# Nanobody design against the LysR-family transcriptional regulator YhaJ

Target sequence: MAKERALTLEALRVMDAIDRRGSFAAAADELGRVPSALSYTMQKLEEELDVVLFDRSGHRTKFTNVGRMLLERGRVLLEAADKLTTDAEALSRGWETHLTIVTEALVPTPDLFPLIEKLATKSNTPAVDYH

Starting nanobody, numbered sequentially rather than by an antibody scheme: QVQLVEYGGGSVQAGGYLRLSCVASGSSISDFLMGWYRQAPGKERELVASIDIYRAEEYADSVKGRFTISRDNAKNTVYLQMNSLKPEDTAVYYCAALRFRRGGTRYWGQGTQVTVSS

Modelled complex:
Amino acid sequence: MAKERALTLEALRVMDAIDRRGSFAAAADELGRVPSALSYTMQKLEEELDVVLFDRSGHRTKFTNVGRMLLERGRVLLEAADKLTTDAEALSRGWETHLTIVTEALVPTPDLFPLIEKLATKSNTPAVDYH
Amino acid sequence: QVQLVEYGGGSVQAGGYLRLSCVASGSSISDFLMGWYRQAPGKERELVASIDIYRAEEYADSVKGRFTISRDNAKNTVYLQMNSLKPEDTAVYYCAALRFRRGGTRYWGQGTQVTVSS
Repeated sequence: MAKERALTLEALRVMDAIDRRGSFAAAADELGRVPSALSYTMQKLEEELDVVLFDRSGHRTKFTNVGRMLLERGRVLLEAADKLTTDAEALSRGWETHLTIVTEALVPTPDLFPLIEKLATKSNTPAVDYH
Repeated sequence: QVQLVEYGGGSVQAGGYLRLSCVASGSSISDFLMGWYRQAPGKERELVASIDIYRAEEYADSVKGRFTISRDNAKNTVYLQMNSLKPEDTAVYYCAALRFRRGGTRYWGQGTQVTVSS
């Protein structure tokens, strides 16, 4: 039987939206999902972890202590995932953007060429485009 | 093992409002998917609104924006707030409970009449 993990970035984003919006309906609207899809995600998570994440005794949606802990630490993971995406995008385009800004800001400056030469020797990027 | 009793039905003019209550006994509703169904004469019973154990709500298209389901697990009660009522909403309204986890008996109330006149 293939193992299926229910603790995913999607599940954490669902928990985050529920906390910020105050209800499954409002969270589902924010995420572009139907409310029952969020319930399914939370049900699978509770079943896999064998915990209760929501206090169902009152009038409103409330997290249990375990649910609050998972949410708080889960937000750290969501931030890390977002930063990873941002860093990957920046790394992919960083050489072109960096060199363009330097040449636009400092041209004409004879002292700039030694700096560009040092950057080229520290990088595996393609040829530097001088402007 | 859960008994359901509906309250709040009656007659109202079009554009009016009613609030139905479904009081449960015998078991806590906290583990139940709760719903309101309705059946007009000569028609099949249809789902109007449901609310699951996580308070996720679903509505029939014909009532979206006009009806609101809610639950109060401490009072073992489910509500249906019906606004902007239309003659087409005339029906017997039934409360239903289904144990949310797999497998389980669906329980029905006896129903309450809602009549909306022009």

All structures and binding outcomes here are computed predictions, and none has been checked by experiment.

## CDR3 and the contacts with target Arg56

Predicted affinity following Phe100Pro turns out lower than that of the starting design. The binder's Phe100, in CDR3, rests against Gln43 on a target helix, and with proline there the complex cannot be modelled reliably. Proline removes the aromatic surface and constrains the backbone, either of which could unsettle the loop. The starting sequence remains the working design.

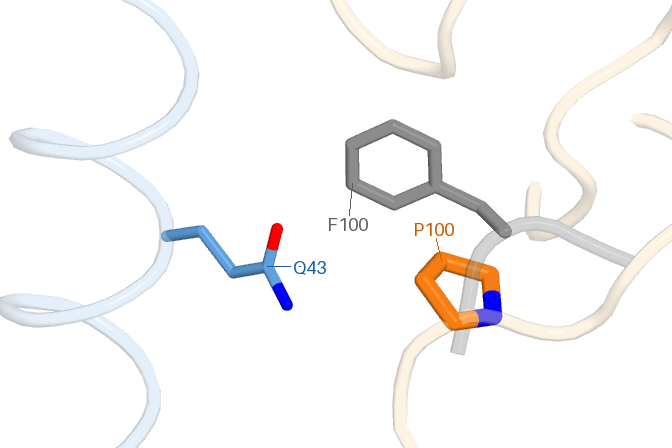
Phe100Pro beside target Gln43, with the old side chain in gray, the new one in orange and the target in blue. Here and below, any dashes link polar atoms that lie close in one sampled model; only those that persist from model to model count as bonds in the text.

Ser30Leu/Ile53Pro is predicted to strengthen the interaction. In CDR1, Leu30 keeps serine's backbone hydrogen bond to the target's loop residue Arg56 and adds packing, plausibly because arginine's aliphatic stem suits a nonpolar neighbour. In CDR2, Pro53 only grazes that arginine, where isoleucine lay against it, but the binder's Tyr54 now reaches it. Neither substitution can be credited alone, and both enter the working design.

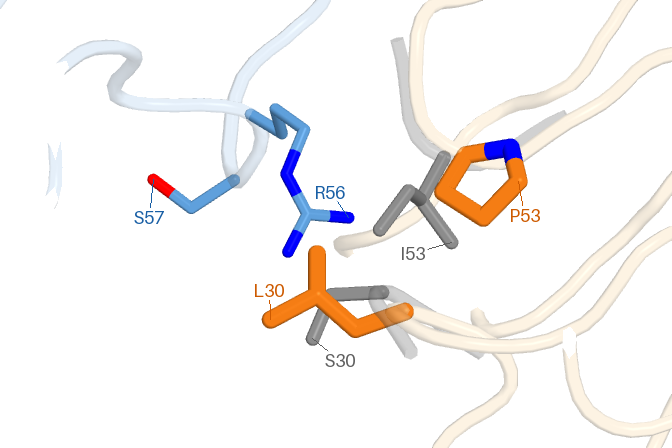
Ser30Leu/Ile53Pro with target Arg56 and Ser57.

## CDR2 and the surface around target Phe24 and Ser39

For this binder, Leu30His/Asp52Asn/Arg55Asn greatly hinders predicted binding. In the working design, Leu30 covers target Arg56, Asp52 hydrogen-bonds to target Ser39, and Arg55 bonds to the target's Thr61 and the backbone of Gly58 and His59. The variant has no dependable placement, so the cause is unclear, though asparagine may be too short to replace arginine's reach. It is dropped.

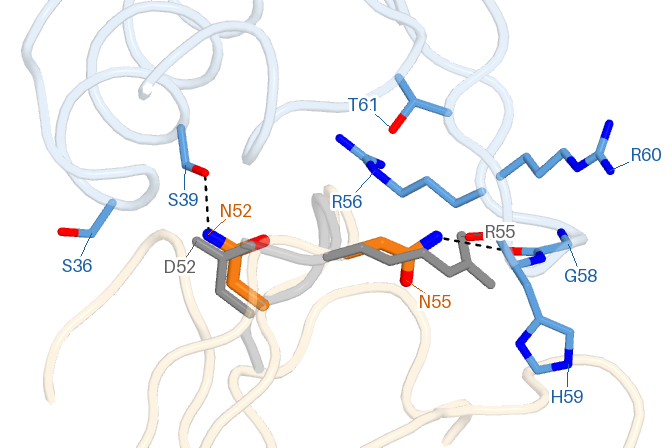
Arg55Asn and Asp52Asn near target Ser39, Gly58, His59 and Thr61.

The Tyr54Trp/Ala56Met variant is predicted to bind far less strongly than the working design. The binder's Tyr54 sits among target Phe24, Ser39, Gln43, Phe54 and Arg56 and hydrogen-bonds to Glu46, while its Ala56 touches target Pro35. Both replacements are bulkier, and tryptophan lacks the hydroxyl. Crowding is plausible, but the modelled complex is too uncertain to show it. Neither is kept.

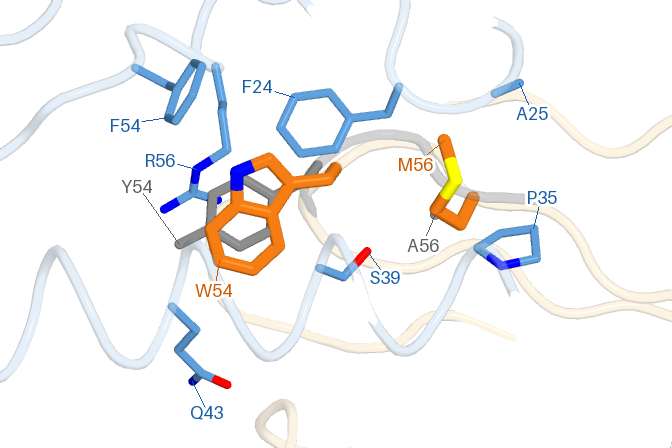
Tyr54Trp/Ala56Met among target Phe24, Pro35, Ser39, Gln43 and Phe54.

Computed affinity following Ala56Val turns out higher. Where alanine meets only target Pro35, valine also reaches Phe24, and its two extra methyl groups likely fill space between these nonpolar rings. The binder's Tyr54 gains hydrogen bonds to target Arg56 and the Gln43 backbone, although its Leu30 and Arg55 each lose one. Val56 joins the working design.

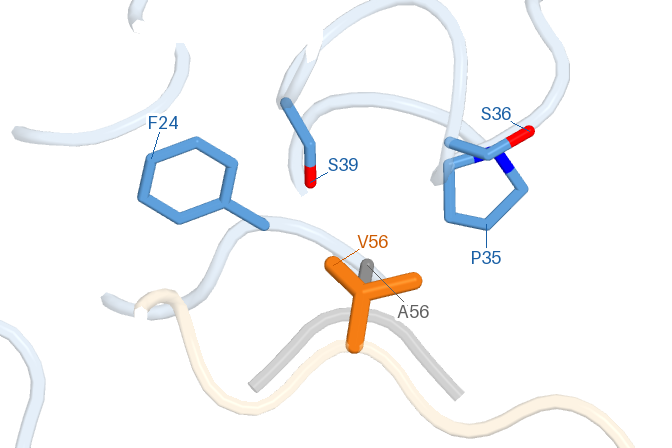
Ala56Val with target Phe24, Pro35, Ser36 and Ser39.

Asp31Ser/Val56Tyr/Glu58His is expected to weaken the interaction severely. Serine cannot maintain the salt bridge from the binder's Asp31 to target Arg56, and tyrosine may be too large for valine's place against target Phe24 and Pro35. The binder's Glu58 makes only marginal contact with target Ser36 beforehand. No trustworthy structure emerges to separate these effects, and the working design stands.

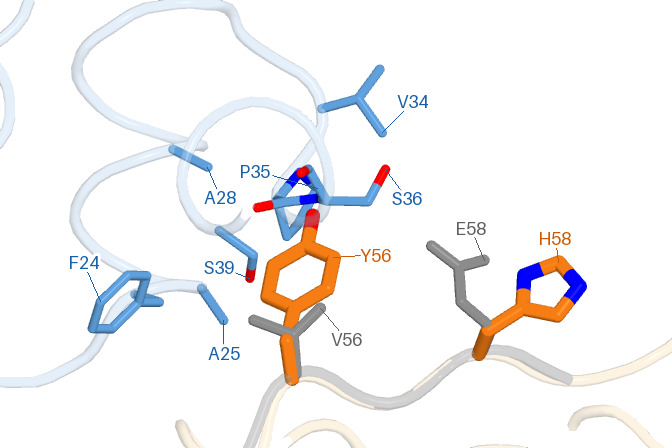
Val56Tyr and Glu58His laid onto the earlier design's pose, near target Phe24, Pro35 and Ser36.

Tyr54Gly strongly hinders modelled binding. The tyrosine packs against target Phe24, Ser39, Met42, Gln43, Glu46, Phe54 and Arg56, with hydrogen bonds to Glu46, Arg56 and the Gln43 backbone. Glycine offers neither ring nor hydroxyl, and the nanobody no longer finds a well-defined position. Since this is the only substitution, it points to Tyr54 as an anchor, and tyrosine stays.

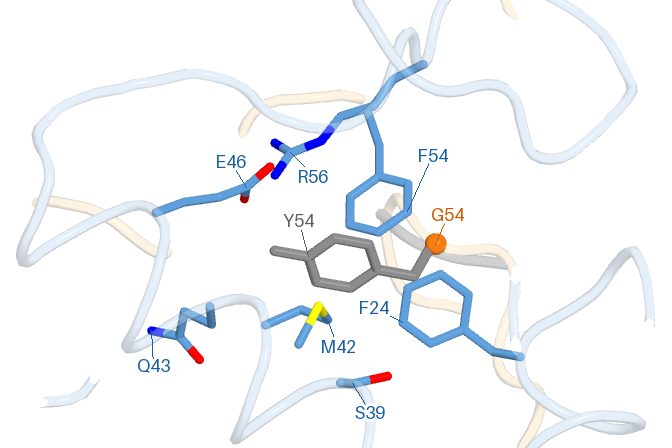
Tyr54Gly laid onto the earlier design's pose, among target Phe24, Met42, Gln43, Glu46 and Phe54.

## CDR2 and CDR3 along the target's Ser39 to Glu47 helix

The Pro53Ile/Leu98Lys/Arg101His variant is predicted to bind much more strongly. In CDR3, Arg101 has a backbone hydrogen bond to target Gln43 and lies against Glu47. His101 packs against Gln43, Glu46 and Glu47 and hydrogen-bonds to both glutamates, suggesting that a compact polar ring fits this acidic patch well. The binder's Arg102 also gains a backbone bond to Glu47. The restored Ile53 contacts target Arg56 as proline did, and CDR3 position 98 has no lasting target contact with either residue. The contacts point to histidine, though it is not tested alone, and all three substitutions enter the working design.

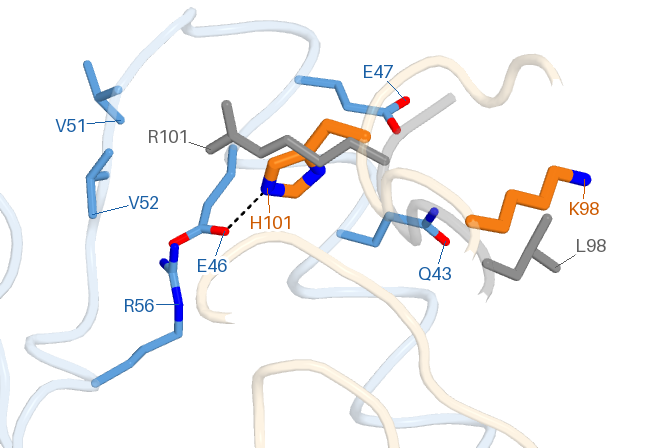
Arg101His and Leu98Lys with target Gln43, Glu46 and Glu47.

Predicted affinity following Arg55Asn/Val56Gln turns out much lower. Asn55 only brushes target Gly58 and His59, losing arginine's hydrogen bond to the Gly58 backbone. Gln56 still meets target Phe24 and Pro35 but gives up valine's contact with Ser39, and its amide seems poorly matched to those nonpolar rings. The binder's His101 also loses its bond to Glu47. The pair is discarded.

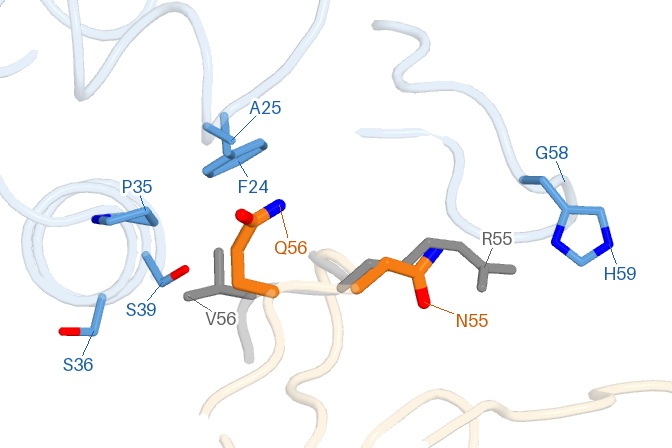
Arg55Asn/Val56Gln near target Phe24, Pro35, Ser39, Gly58 and His59.

Asp52Asn leaves the computed interaction about where it is. Asparagine preserves the hydrogen bond to target Ser39, so the charge appears dispensable, though the binder's Val56 slips away from that serine. This suggests that Asp52Asn is not the main liability in the earlier Leu30His/Asp52Asn/Arg55Asn variant. The working design keeps aspartate.

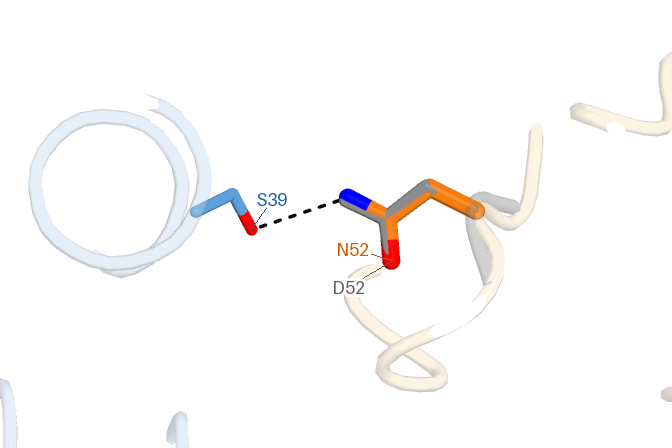
Asp52Asn beside target Ser39.

For this binder, Leu30Asn/Asp52Val/Tyr54Trp hinders predicted binding badly, and no credible complex is obtained. Asparagine replaces the nonpolar side chain against target Arg56, valine's side chain cannot hydrogen-bond to Ser39, and tryptophan alters the ring that sits beside Phe24 and Glu46. Any of these could be responsible, and none is adopted.

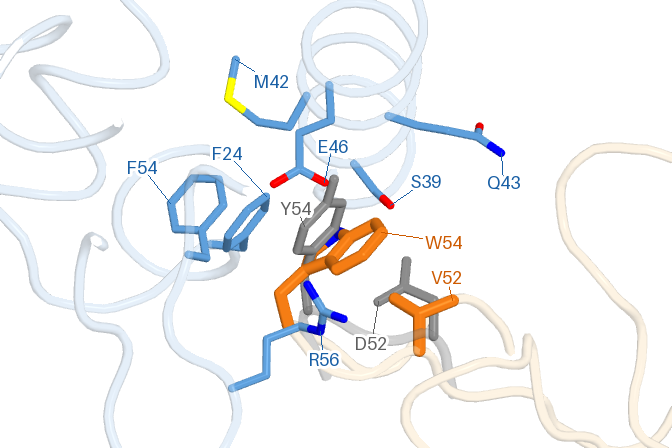
Tyr54Trp and Asp52Val laid onto the earlier design's pose, near target Phe24, Ser39 and Glu46.

The Asp31Asn/His101Leu/Arg102Asp variant is expected to bind less strongly. Asn31 reduces the salt bridge with target Arg56 to a hydrogen bond. Leu101 packs against target Tyr40 and Gln43 but cannot reproduce histidine's bonds to Glu46 and Glu47. Asp102 loses arginine's hold on Glu47, perhaps through repulsion between like charges. New hydrogen bonds from CDR2 to target His59 and Thr61 apparently do not compensate, so the working design is unchanged.

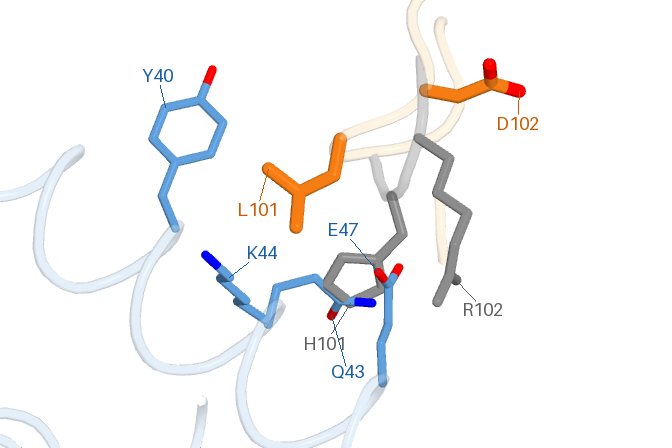
His101Leu and Arg102Asp near target Tyr40, Gln43 and Glu47, with the old binder laid onto the new pose.

Modelled affinity following Leu30Ser/His101Pro turns out far lower. Ser30 trades packing against target Arg56 for a backbone hydrogen bond. Pro101 retains only the Gln43 contact, and the binder's Phe100 loses its backbone bond to that residue. Arg102 gains a salt bridge to target Glu47, yet the lost histidine bonds and a constrained loop likely outweigh it. Both substitutions are set aside.

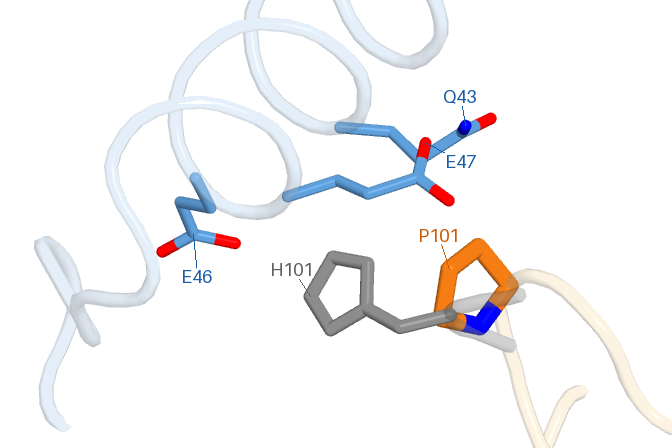
His101Pro with target Gln43, Glu46 and Glu47.

## The target's Gly58 loop and the neighbouring helices

Arg55Gly/Arg102Ser is predicted to weaken the interaction sharply. Neither Gly55 nor Ser102 holds a steady target contact, whereas the arginines engage the target's Gly58 backbone and Glu47, respectively. The binder's His101 also loses its bond to Glu46. Length and positive charge may both matter, but the two positions cannot be weighed separately. Both arginines stay.

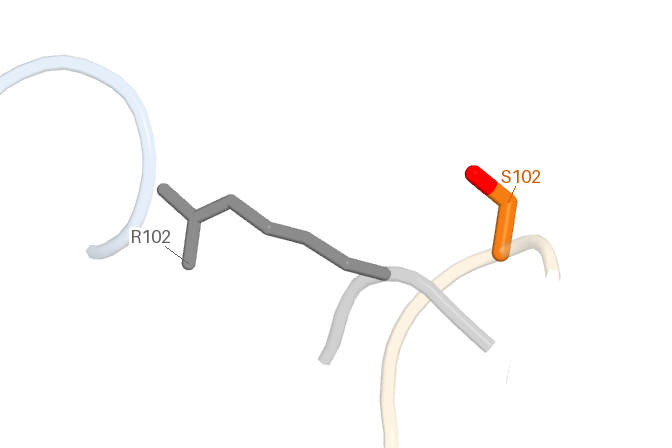
Arg102Ser, with the old binder laid onto the new pose and no target residue close enough to be drawn.

Leu30Ile/Tyr54His/Val56Leu greatly hinders computed binding. Isoleucine changes the branching against target Arg56, histidine probably falls short of tyrosine's reach to Glu46, and leucine adds bulk beside Phe24 and Pro35. The variant's placement is too uncertain to confirm any of these, and it is not carried forward.

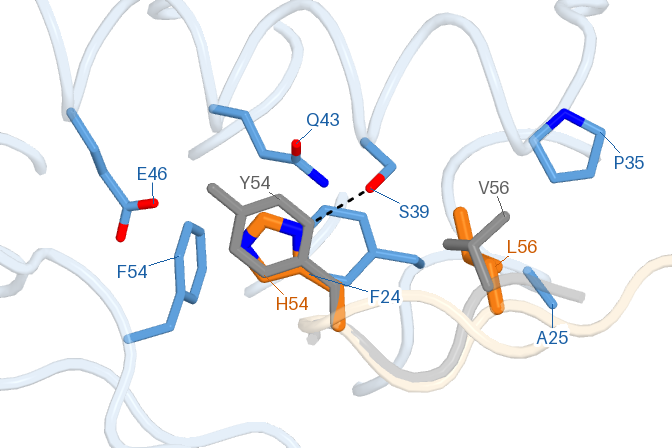
Tyr54His and Val56Leu among target Phe24, Pro35, Ser39, Glu46 and Phe54.

## What the predictions favor against YhaJ

The best design carries Ser30Leu/Ala56Val/Leu98Lys/Arg101His. Its interface is modelled with confidence, and it is predicted to bind far better than the starting nanobody.

Final sequence: QVQLVEYGGGSVQAGGYLRLSCVASGSSILDFLMGWYRQAPGKERELVASIDIYRVEEYADSVKGRFTISRDNAKNTVYLQMNSLKPEDTAVYYCAAKRFHRGGTRYWGQGTQVTVSS

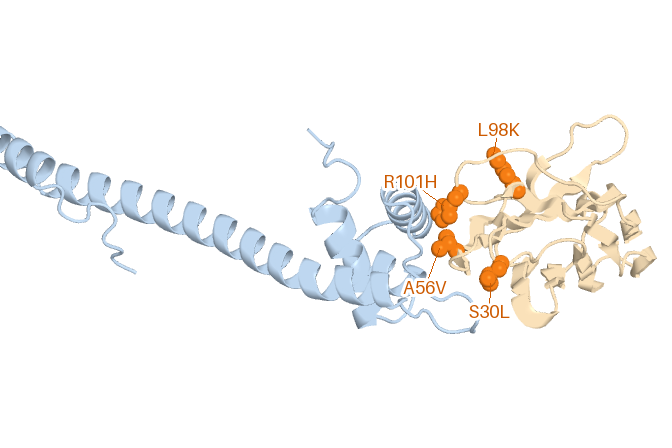
The whole final complex, with the target in pale blue, the binder in pale orange and side chains that differ from the start as orange spheres.

The clearest preferences come from single substitutions. The predictions favor tyrosine at binder position 54, filling the space between target Phe24, Met42, Gln43 and Phe54 while hydrogen-bonding to Glu46. Position 56 suits a small branched nonpolar residue, valine, against target Phe24 and Pro35. Position 52 accepts aspartate or asparagine as a partner for target Ser39, and phenylalanine outperforms proline at 100, against target Gln43.

Combined substitutions suggest the rest. His101 and Arg102 serve the acidic patch at target Glu46 and Glu47. Leu30 and Ile53 supply packing around target Arg56, Asp31 supplies its countercharge, and Arg55 reaches the target's Gly58 backbone. The contacts reveal no role for Lys98.

The predictions argue against glycine at 54 and proline at 100. With less certainty, since these changes occur only in combination, they also disfavor other rings at 54, anything larger than valine at 56, leucine or proline at 101, loss of the charge at 31, and short replacements for Arg55 or Arg102.